Scientist: The target is a putative glycoside hydrolase from Brevundimonas, possibly just one domain: GQESARALTFSQGGGQAMIVAQPVDLTRQSNGEMAIAFRYRVDARAEGPVFLTLGAGSVDISGLIGAAPVGEWRTLKVRLSCLRDRGADIAAVDQPWGLRTNADFAVTVEDIRLASNEGDAVCPTQ

The starting minibinder is: QPLRSASLPGTPGNIHFVESLSGDGLLHALIDPADERSDAPTVRVRIRKYDRDGRLLAVYEREIRKSDPRALARLALSIFEE

Co-folded model of the target and the binder:
């Protein structure tokens, strides 16, 4: 069925949310500039850094999260190559999406997918 | 469309919300931050398994190695396959 939204609340020193799956090889997709994409709505400001994760790979998305108005839906696309270059074992992905923070934070997410880079995928430098 | 909430009542410790790609259910994996920060090579994980409707199905306690970035994912998959 169609995936529904997930309301995530991190408290008492933060935490991690993740999707798990049998390992899949995304090497071709990372070379083809594909991205992990999702819609999000910040429900409460993060009190510290927030990372998007793919397996052991992580990208600091704090700047993007901080720029989004509370209660407003936004879309984020992060290139797979960005996660590969930052620690993901792209040939054996068993955690295709996750968020990690060590701070209080609340966010609702939906529509997590592998997507084409249509000029809108990023690789945050922060 | 109904929201799937991963916001369950707060329990002390790091809460890891773990969902299978197929959407079969949800796990809450709880790791005490003090244990996670310690020098011990493993950490105890308390896992609550829920069905799609949010009913608690089972509770597990397991140990995982801190140095293995895939340990929680493998544990979660094994629990989903039970």
């Amino acid at each position: 069925g169609q995936e529904s939204a997930r309301a995530l609340t991190f408290s008492q020193g933060g935490g991690q949310a993740m999707i798990v799956a049998q390992p899949v090889d995304l090497t071709r997709q990372s070379n083809g500039e594909m991205a992990i994409a999702f819609r999000y709505r910040v429900d409460a400001r993060a009190e510290g850094p927030v990372f998007l994760t793919l397996g052991a790979g992580s990208v600091d998305i704090s700047g993007l999260i901080g720029a989004a108005p509370v209660g407003e839906w936004r879309t984020l696309k992060v290139r797979l190559s960005c996660l590969r270059d930052r620690g993901a074992d792209i040939a054996a992905v068993d955690q295709p999406w996750g968020l990690r923070t060590n701070a209080d934070f609340a966010v609702t997410v939906e529509d997590i997918r592998l997507a084409s880079n249509e000029g809108d995928a990023v690789c945050p430098t922060q | 469309q109904p929201l799937r909430s991963a916001s369950l009542p707060g329990t002390p410790g790091n809460i890891h919300f773990v969902e299978s790609l197929s959407g079969d259910g949800l796990l809450h994996a709880l790791i005490d931050p003090a244990d996670e920060r310690s020098d011990a090579p493993t950490v105890r994980v308390r896992i609550r398994k829920y069905d799609r409707d949010g009913r608690l199905l089972a509770v597990y306690e397991r140990e995982i190695r801190k140095s293995d970035p895939r340990a929680l994912a493998r544990l979660a998959l094994s629990i989903f396959e039970e």

Colleague: All the structures, and whether a change raises, lowers or preserves binding, are computed rather than measured.

Scientist: Is the binder mutant A73F expected to hold the target more weakly or more strongly?

Colleague: More weakly, the predictions say. A73, on the binder's second helix, rests against target Q95. With phenylalanine, no reliable bound pose emerges, perhaps because the ring needs more room than it has.

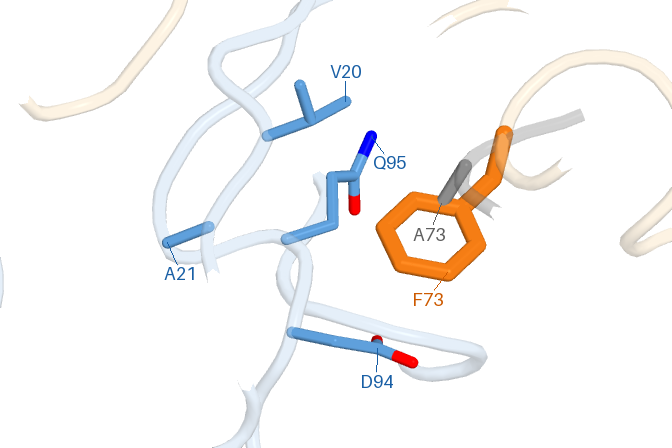
A73F near target V20, D94 and Q95, with the old side chain gray, the new one orange and target residues blue. Dashes in these pictures mark polar contacts in a single prediction; the discussion ignores those that don't recur across predictions.

Scientist: Which way does predicted binding move with R4A/N14Q?

Colleague: Neither way, as modelled. In the binder's first strand, A4 no longer brings a positive charge near target R6, but it also loses backbone hydrogen bonds to target A5 and A7, so the effects may cancel. Position 14 only grazes the target with either side chain.

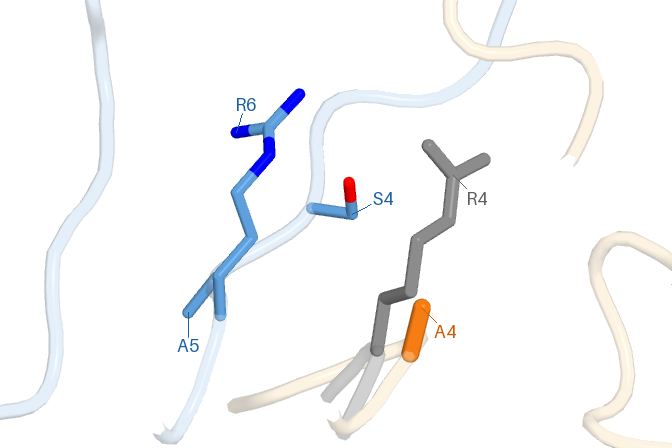
R4A beside target S4, A5 and R6.

Scientist: Is F17L/L77R enhancing, neutral or detrimental?

Colleague: Detrimental, by prediction. L17 keeps the second strand's backbone bonds to target Q16 and M18. On the helix, R77 leaves target V20 and A21 for Q22 and P23, and the pose shifts. Lost hydrophobic packing is a plausible cause, though the substitutions aren't separated.

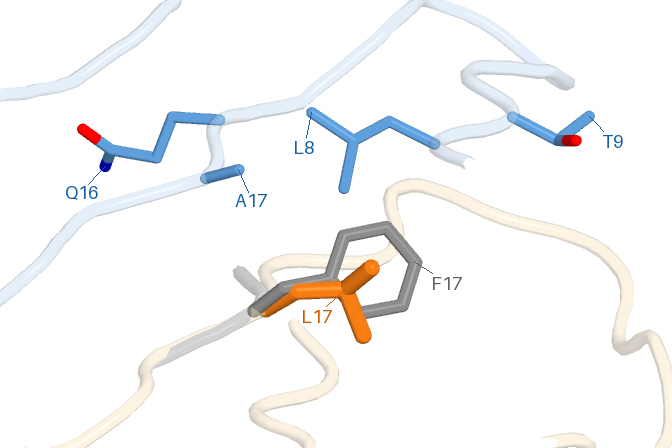
F17L with target L8, T9, Q16 and A17.

Scientist: Is V18E/L77F predicted to bind more weakly or more strongly?

Colleague: Far more weakly in the model, with no credible pose. Binder V18 sat against target M18 and V20, and binder L77 also covered V20. Burying a charge on that greasy patch is probably costly, but the bulkier F77 could contribute.

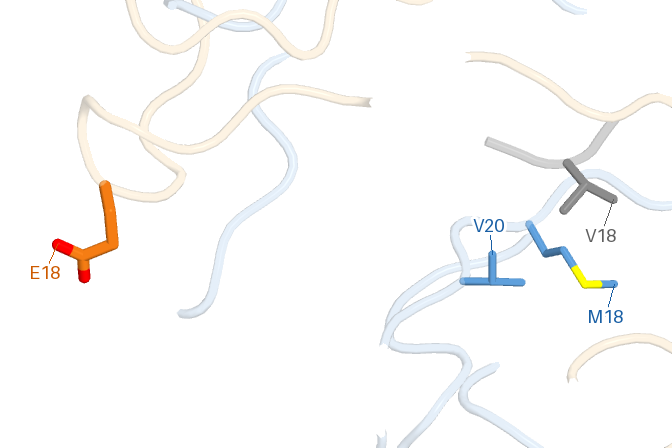
V18E near target M18 and V20, with the mutant laid onto the earlier design's pose.

Scientist: What direction does A73S take?

Colleague: No change is predicted. The small serine hydrogen-bonds to target D94 and Q95, while binder E81 loses its bond to target Q22, possibly an even trade.

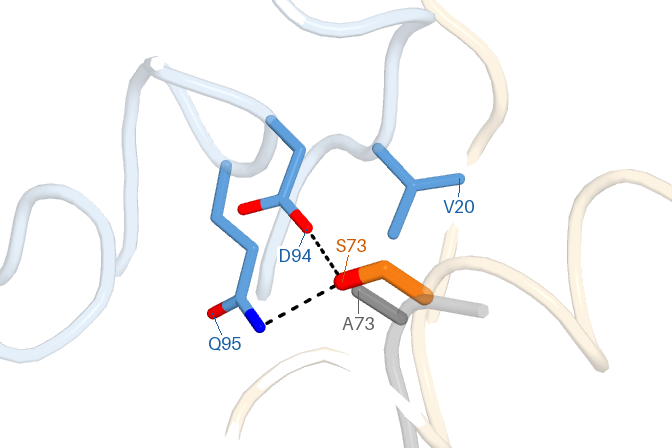
A73S with target V20, D94 and Q95.

Scientist: How would you classify S5L/S20R?

Colleague: Neutral, as computed. Binder position 5 goes from skimming the target to lying against its R6 and L8, with backbone bonds to its A7 and T9. However, binder R4 loses a backbone bond, so the first strand seems merely to rearrange. Loop position 20 stays marginal.

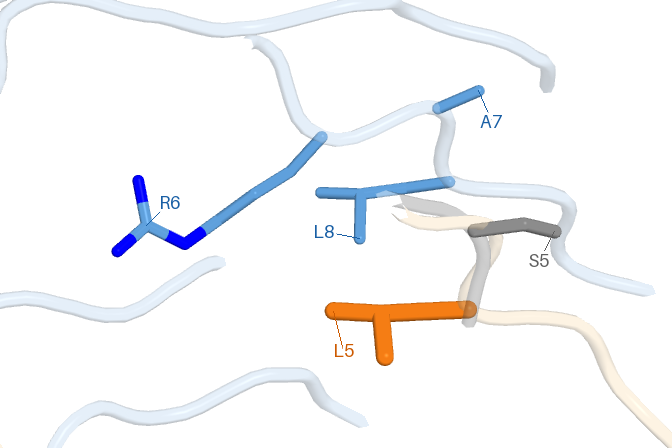
S5L near target R6, A7 and L8, with the old binder laid onto the new pose.

Scientist: Is L3A/F17Y predicted to be weaker or stronger?

Colleague: Probably neither. The binder's A3 still touches target A5. Its Y17 adds contact with target L8 and keeps the same backbone bonds, which may matter more here than the side chain.

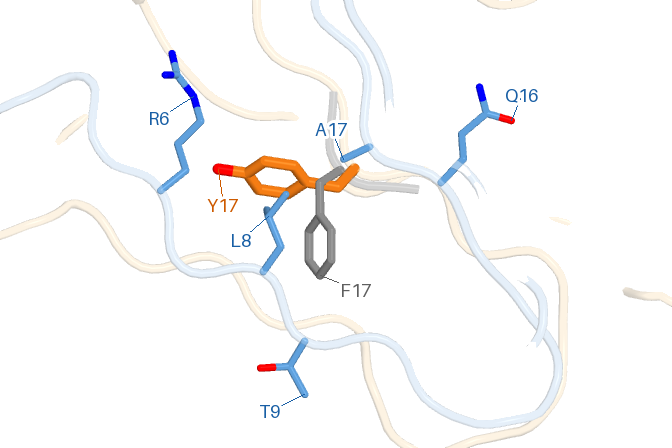
F17Y among target R6, L8, T9, Q16 and A17.

Scientist: Does F17I move computed binding up or down?

Colleague: It is expected to stay level. Isoleucine preserves the backbone bonds to target Q16 and M18 and the packing against target A17, so the ring appears dispensable.

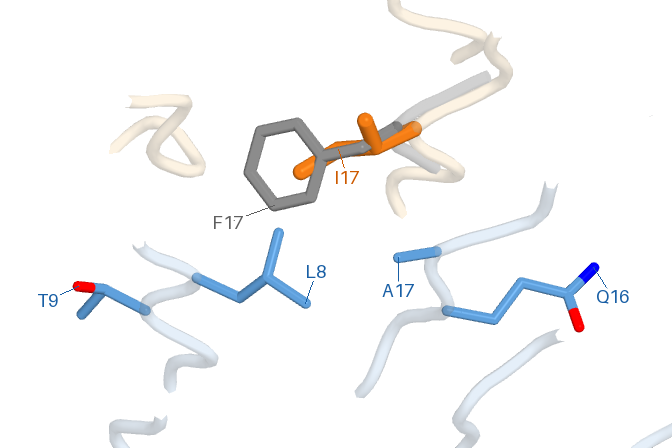
F17I with target L8, T9, Q16 and A17.

Scientist: What is the effect of H16V/F17I?

Colleague: Enhancing, in the model, and this becomes the best design so far. Binder H16 touched only target Q16, whereas valine also reaches M18, and binder G13 gains a backbone bond to target Q12. Since F17I alone was neutral, H16V probably makes the difference, at least alongside I17. Valine favors strands and suits a methionine neighbor.

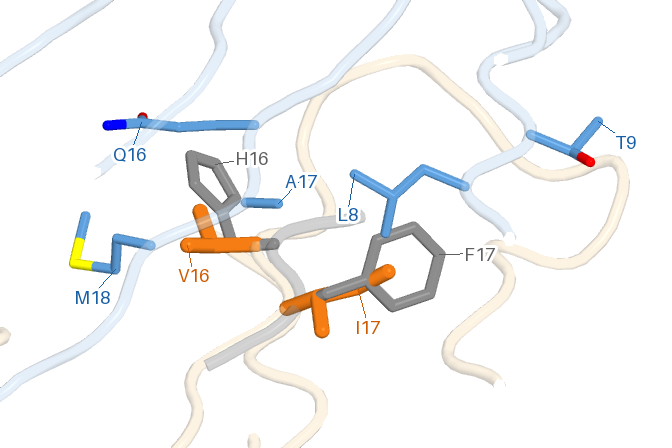
H16V/F17I with target L8, T9, Q16, A17 and M18.

Scientist: On that background, is A73S expected to be weaker or stronger?

Colleague: Roughly equal, most likely. Serine exchanges alanine's packing against target V20 and Q95 for a hydrogen bond to Q95, apparently with no net gain.

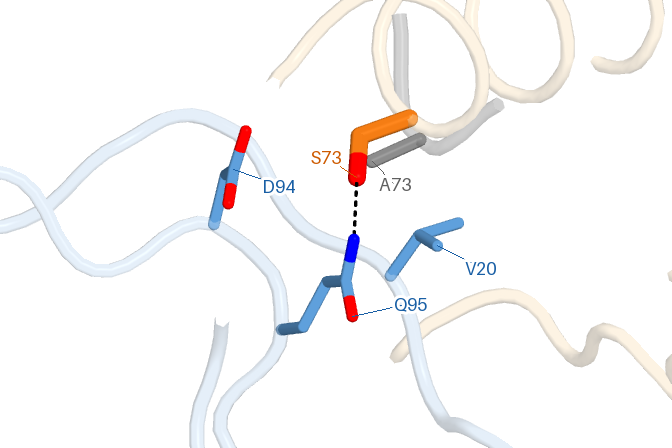
A73S near target V20, D94 and Q95.

Scientist: Which way does E19Y/F80E go?

Colleague: Sharply downward in predicted binding. Binder loop residue 19 loses its salt bridge to target R6 and its backbone bonds to target M18 and V20. On the helix, F80 covered target V20, but glutamate makes no lasting contact. Either loss could be responsible.

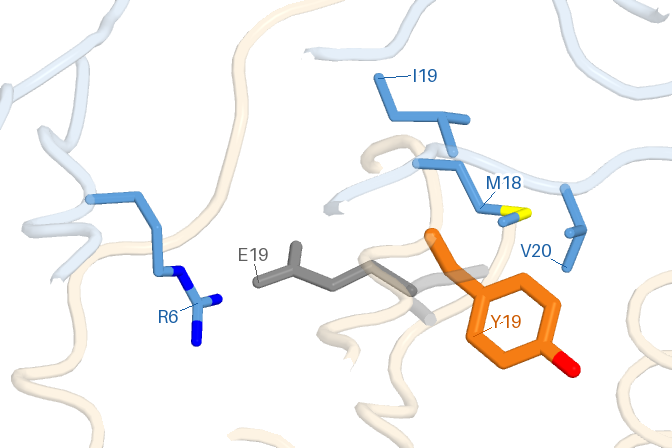
E19Y with target R6, M18, I19 and V20.

Scientist: How does E19R classify?

Colleague: As enhancing, by prediction, making it the best design so far. The salt bridge disappears here too, and R19 hardly meets the target. The pose shifts and the second strand slips by one residue, so binder V16 and V18 now make the backbone bonds to target Q16, M18 and V20. The gain may come from that new pairing. The bridge looks dispensable, which casts suspicion on F80E in the previous mutant.

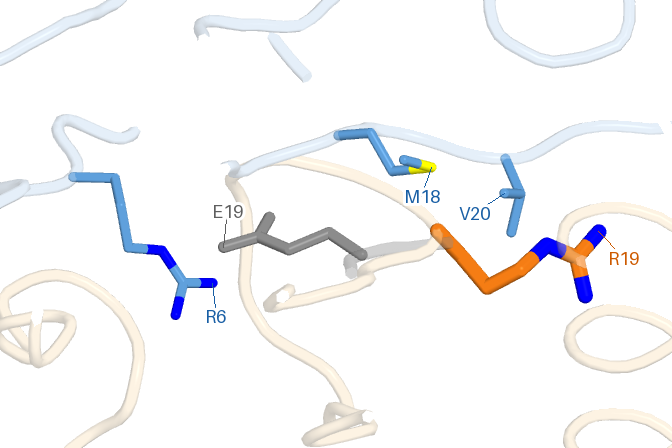
E19R near target R6, M18 and V20.

Scientist: Would L8I/L77Y weaken or strengthen predicted binding?

Colleague: Probably neither. In the binder's first strand, I8 spreads its contacts to target F10, G15, Q16 and A17, without evident benefit. Y77 retains leucine's packing against target V20, A21 and Q22, so a ring can fit there.

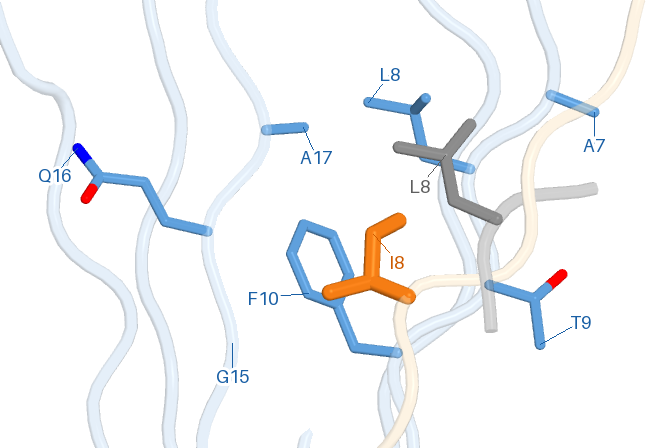
L8I with target A7, L8, T9, F10, G15, Q16 and A17.

Scientist: In which direction does A6P/V18I push it?

Colleague: In neither, as computed. Binder position 6 goes from faint contact to none that persists. Although the pose shifts, I18 keeps valine's backbone bonds and packing against target I19, and adds target R6, consistent with a conservative substitution.

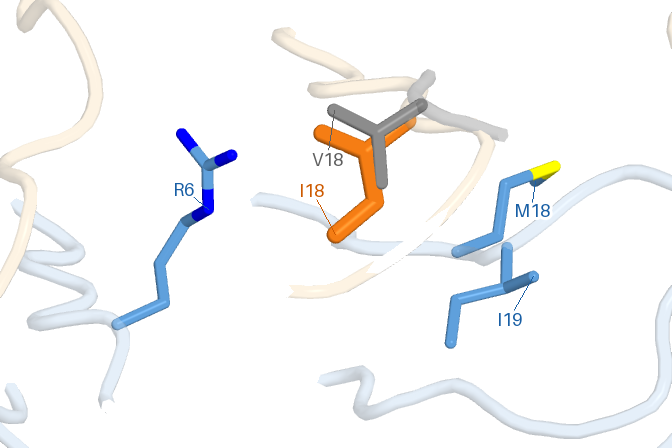
V18I with target R6, M18 and I19.

Scientist: Is R4T/V16W helpful, neutral or harmful?

Colleague: Harmful, the predictions indicate. Binder position 4 is peripheral before and after, while W16 keeps the backbone bonds and adds packing against target A17. The contacts don't explain the decline.

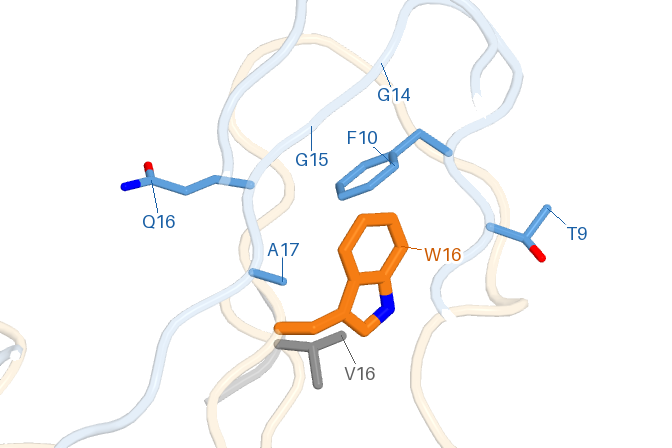
V16W among target T9, F10, G14, G15, Q16 and A17.

Scientist: Is N14Q/A73F expected to bind more weakly or more strongly?

Colleague: Much more weakly, as modelled, and no dependable pose remains. Binder N14 had a backbone bond to target Q16, and A73 lay against target D94 and Q95. Crowding by F73 is the likelier cause, since A73F alone also unsettled the pose, while N14Q was tolerated with R4A in the earlier design.

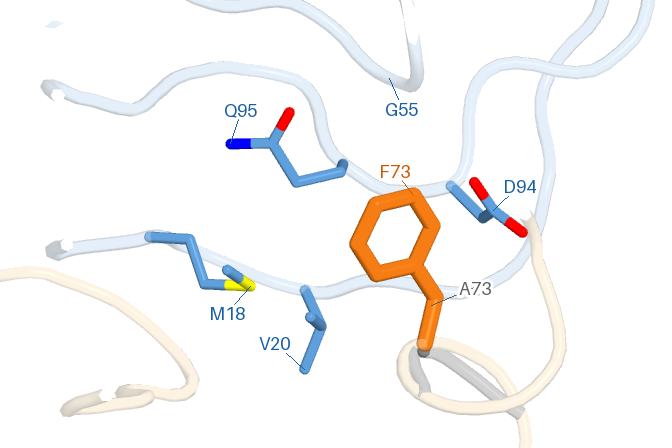
A73F with target M18, V20, G55, D94 and Q95.

Scientist: Which way does P2I/A73S move modelled binding?

Colleague: Upward, by prediction, so it becomes the best design so far. S73 hydrogen-bonds to target D94 and Q95, where alanine only packed. Binder position 2 has no stable target contact either way. A73S alone was neutral in the earlier designs, so the gain could reflect the new pose, an indirect effect of I2, or both.

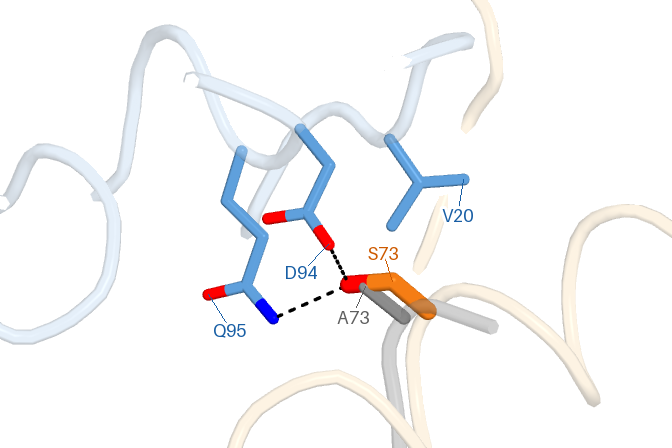
A73S beside target V20, D94 and Q95.

Scientist: Which design is best overall?

Colleague: That one, carrying P2I/H16V/F17I/E19R/A73S. It has a confidently modelled interface and is predicted to bind far better than the start: QILRSASLPGTPGNIVIVRSLSGDGLLHALIDPADERSDAPTVRVRIRKYDRDGRLLAVYEREIRKSDPRALSRLALSIFEE

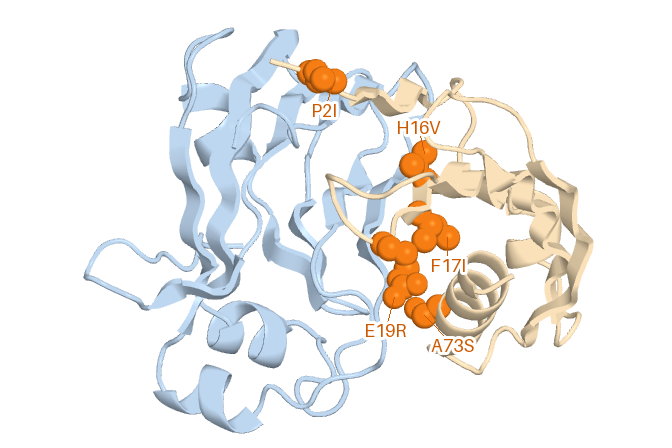
The final complex, with the target pale blue, the binder pale orange and side chains that differ from the start as orange spheres.

Scientist: So what does this target want from a binder?

Colleague: The predictions favor a strand that pairs with the target's Q16, M18 and V20 through binder positions 14, 16 and 18, with compact, branched hydrophobic side chains from 15 to 18. Arginine is preferred to glutamate at 19, apparently for the pairing it allows. Binder A6 adds a backbone bond to target T9, and L21 nestles against target R6, V109, E110 and I112.

On the helix, they favor hydrophobic cover for target V20 from A76, L77 and F80, with tyrosine tolerated at 77. Binder R70 supplies salt bridges to target D89 and D94, and position 73 should stay small, with serine able to bond to target D94 and Q95.

Avoid phenylalanine at 73. Charges at 18, 77 or 80 and tryptophan at 16 also look unfavorable, though each appeared only alongside another substitution.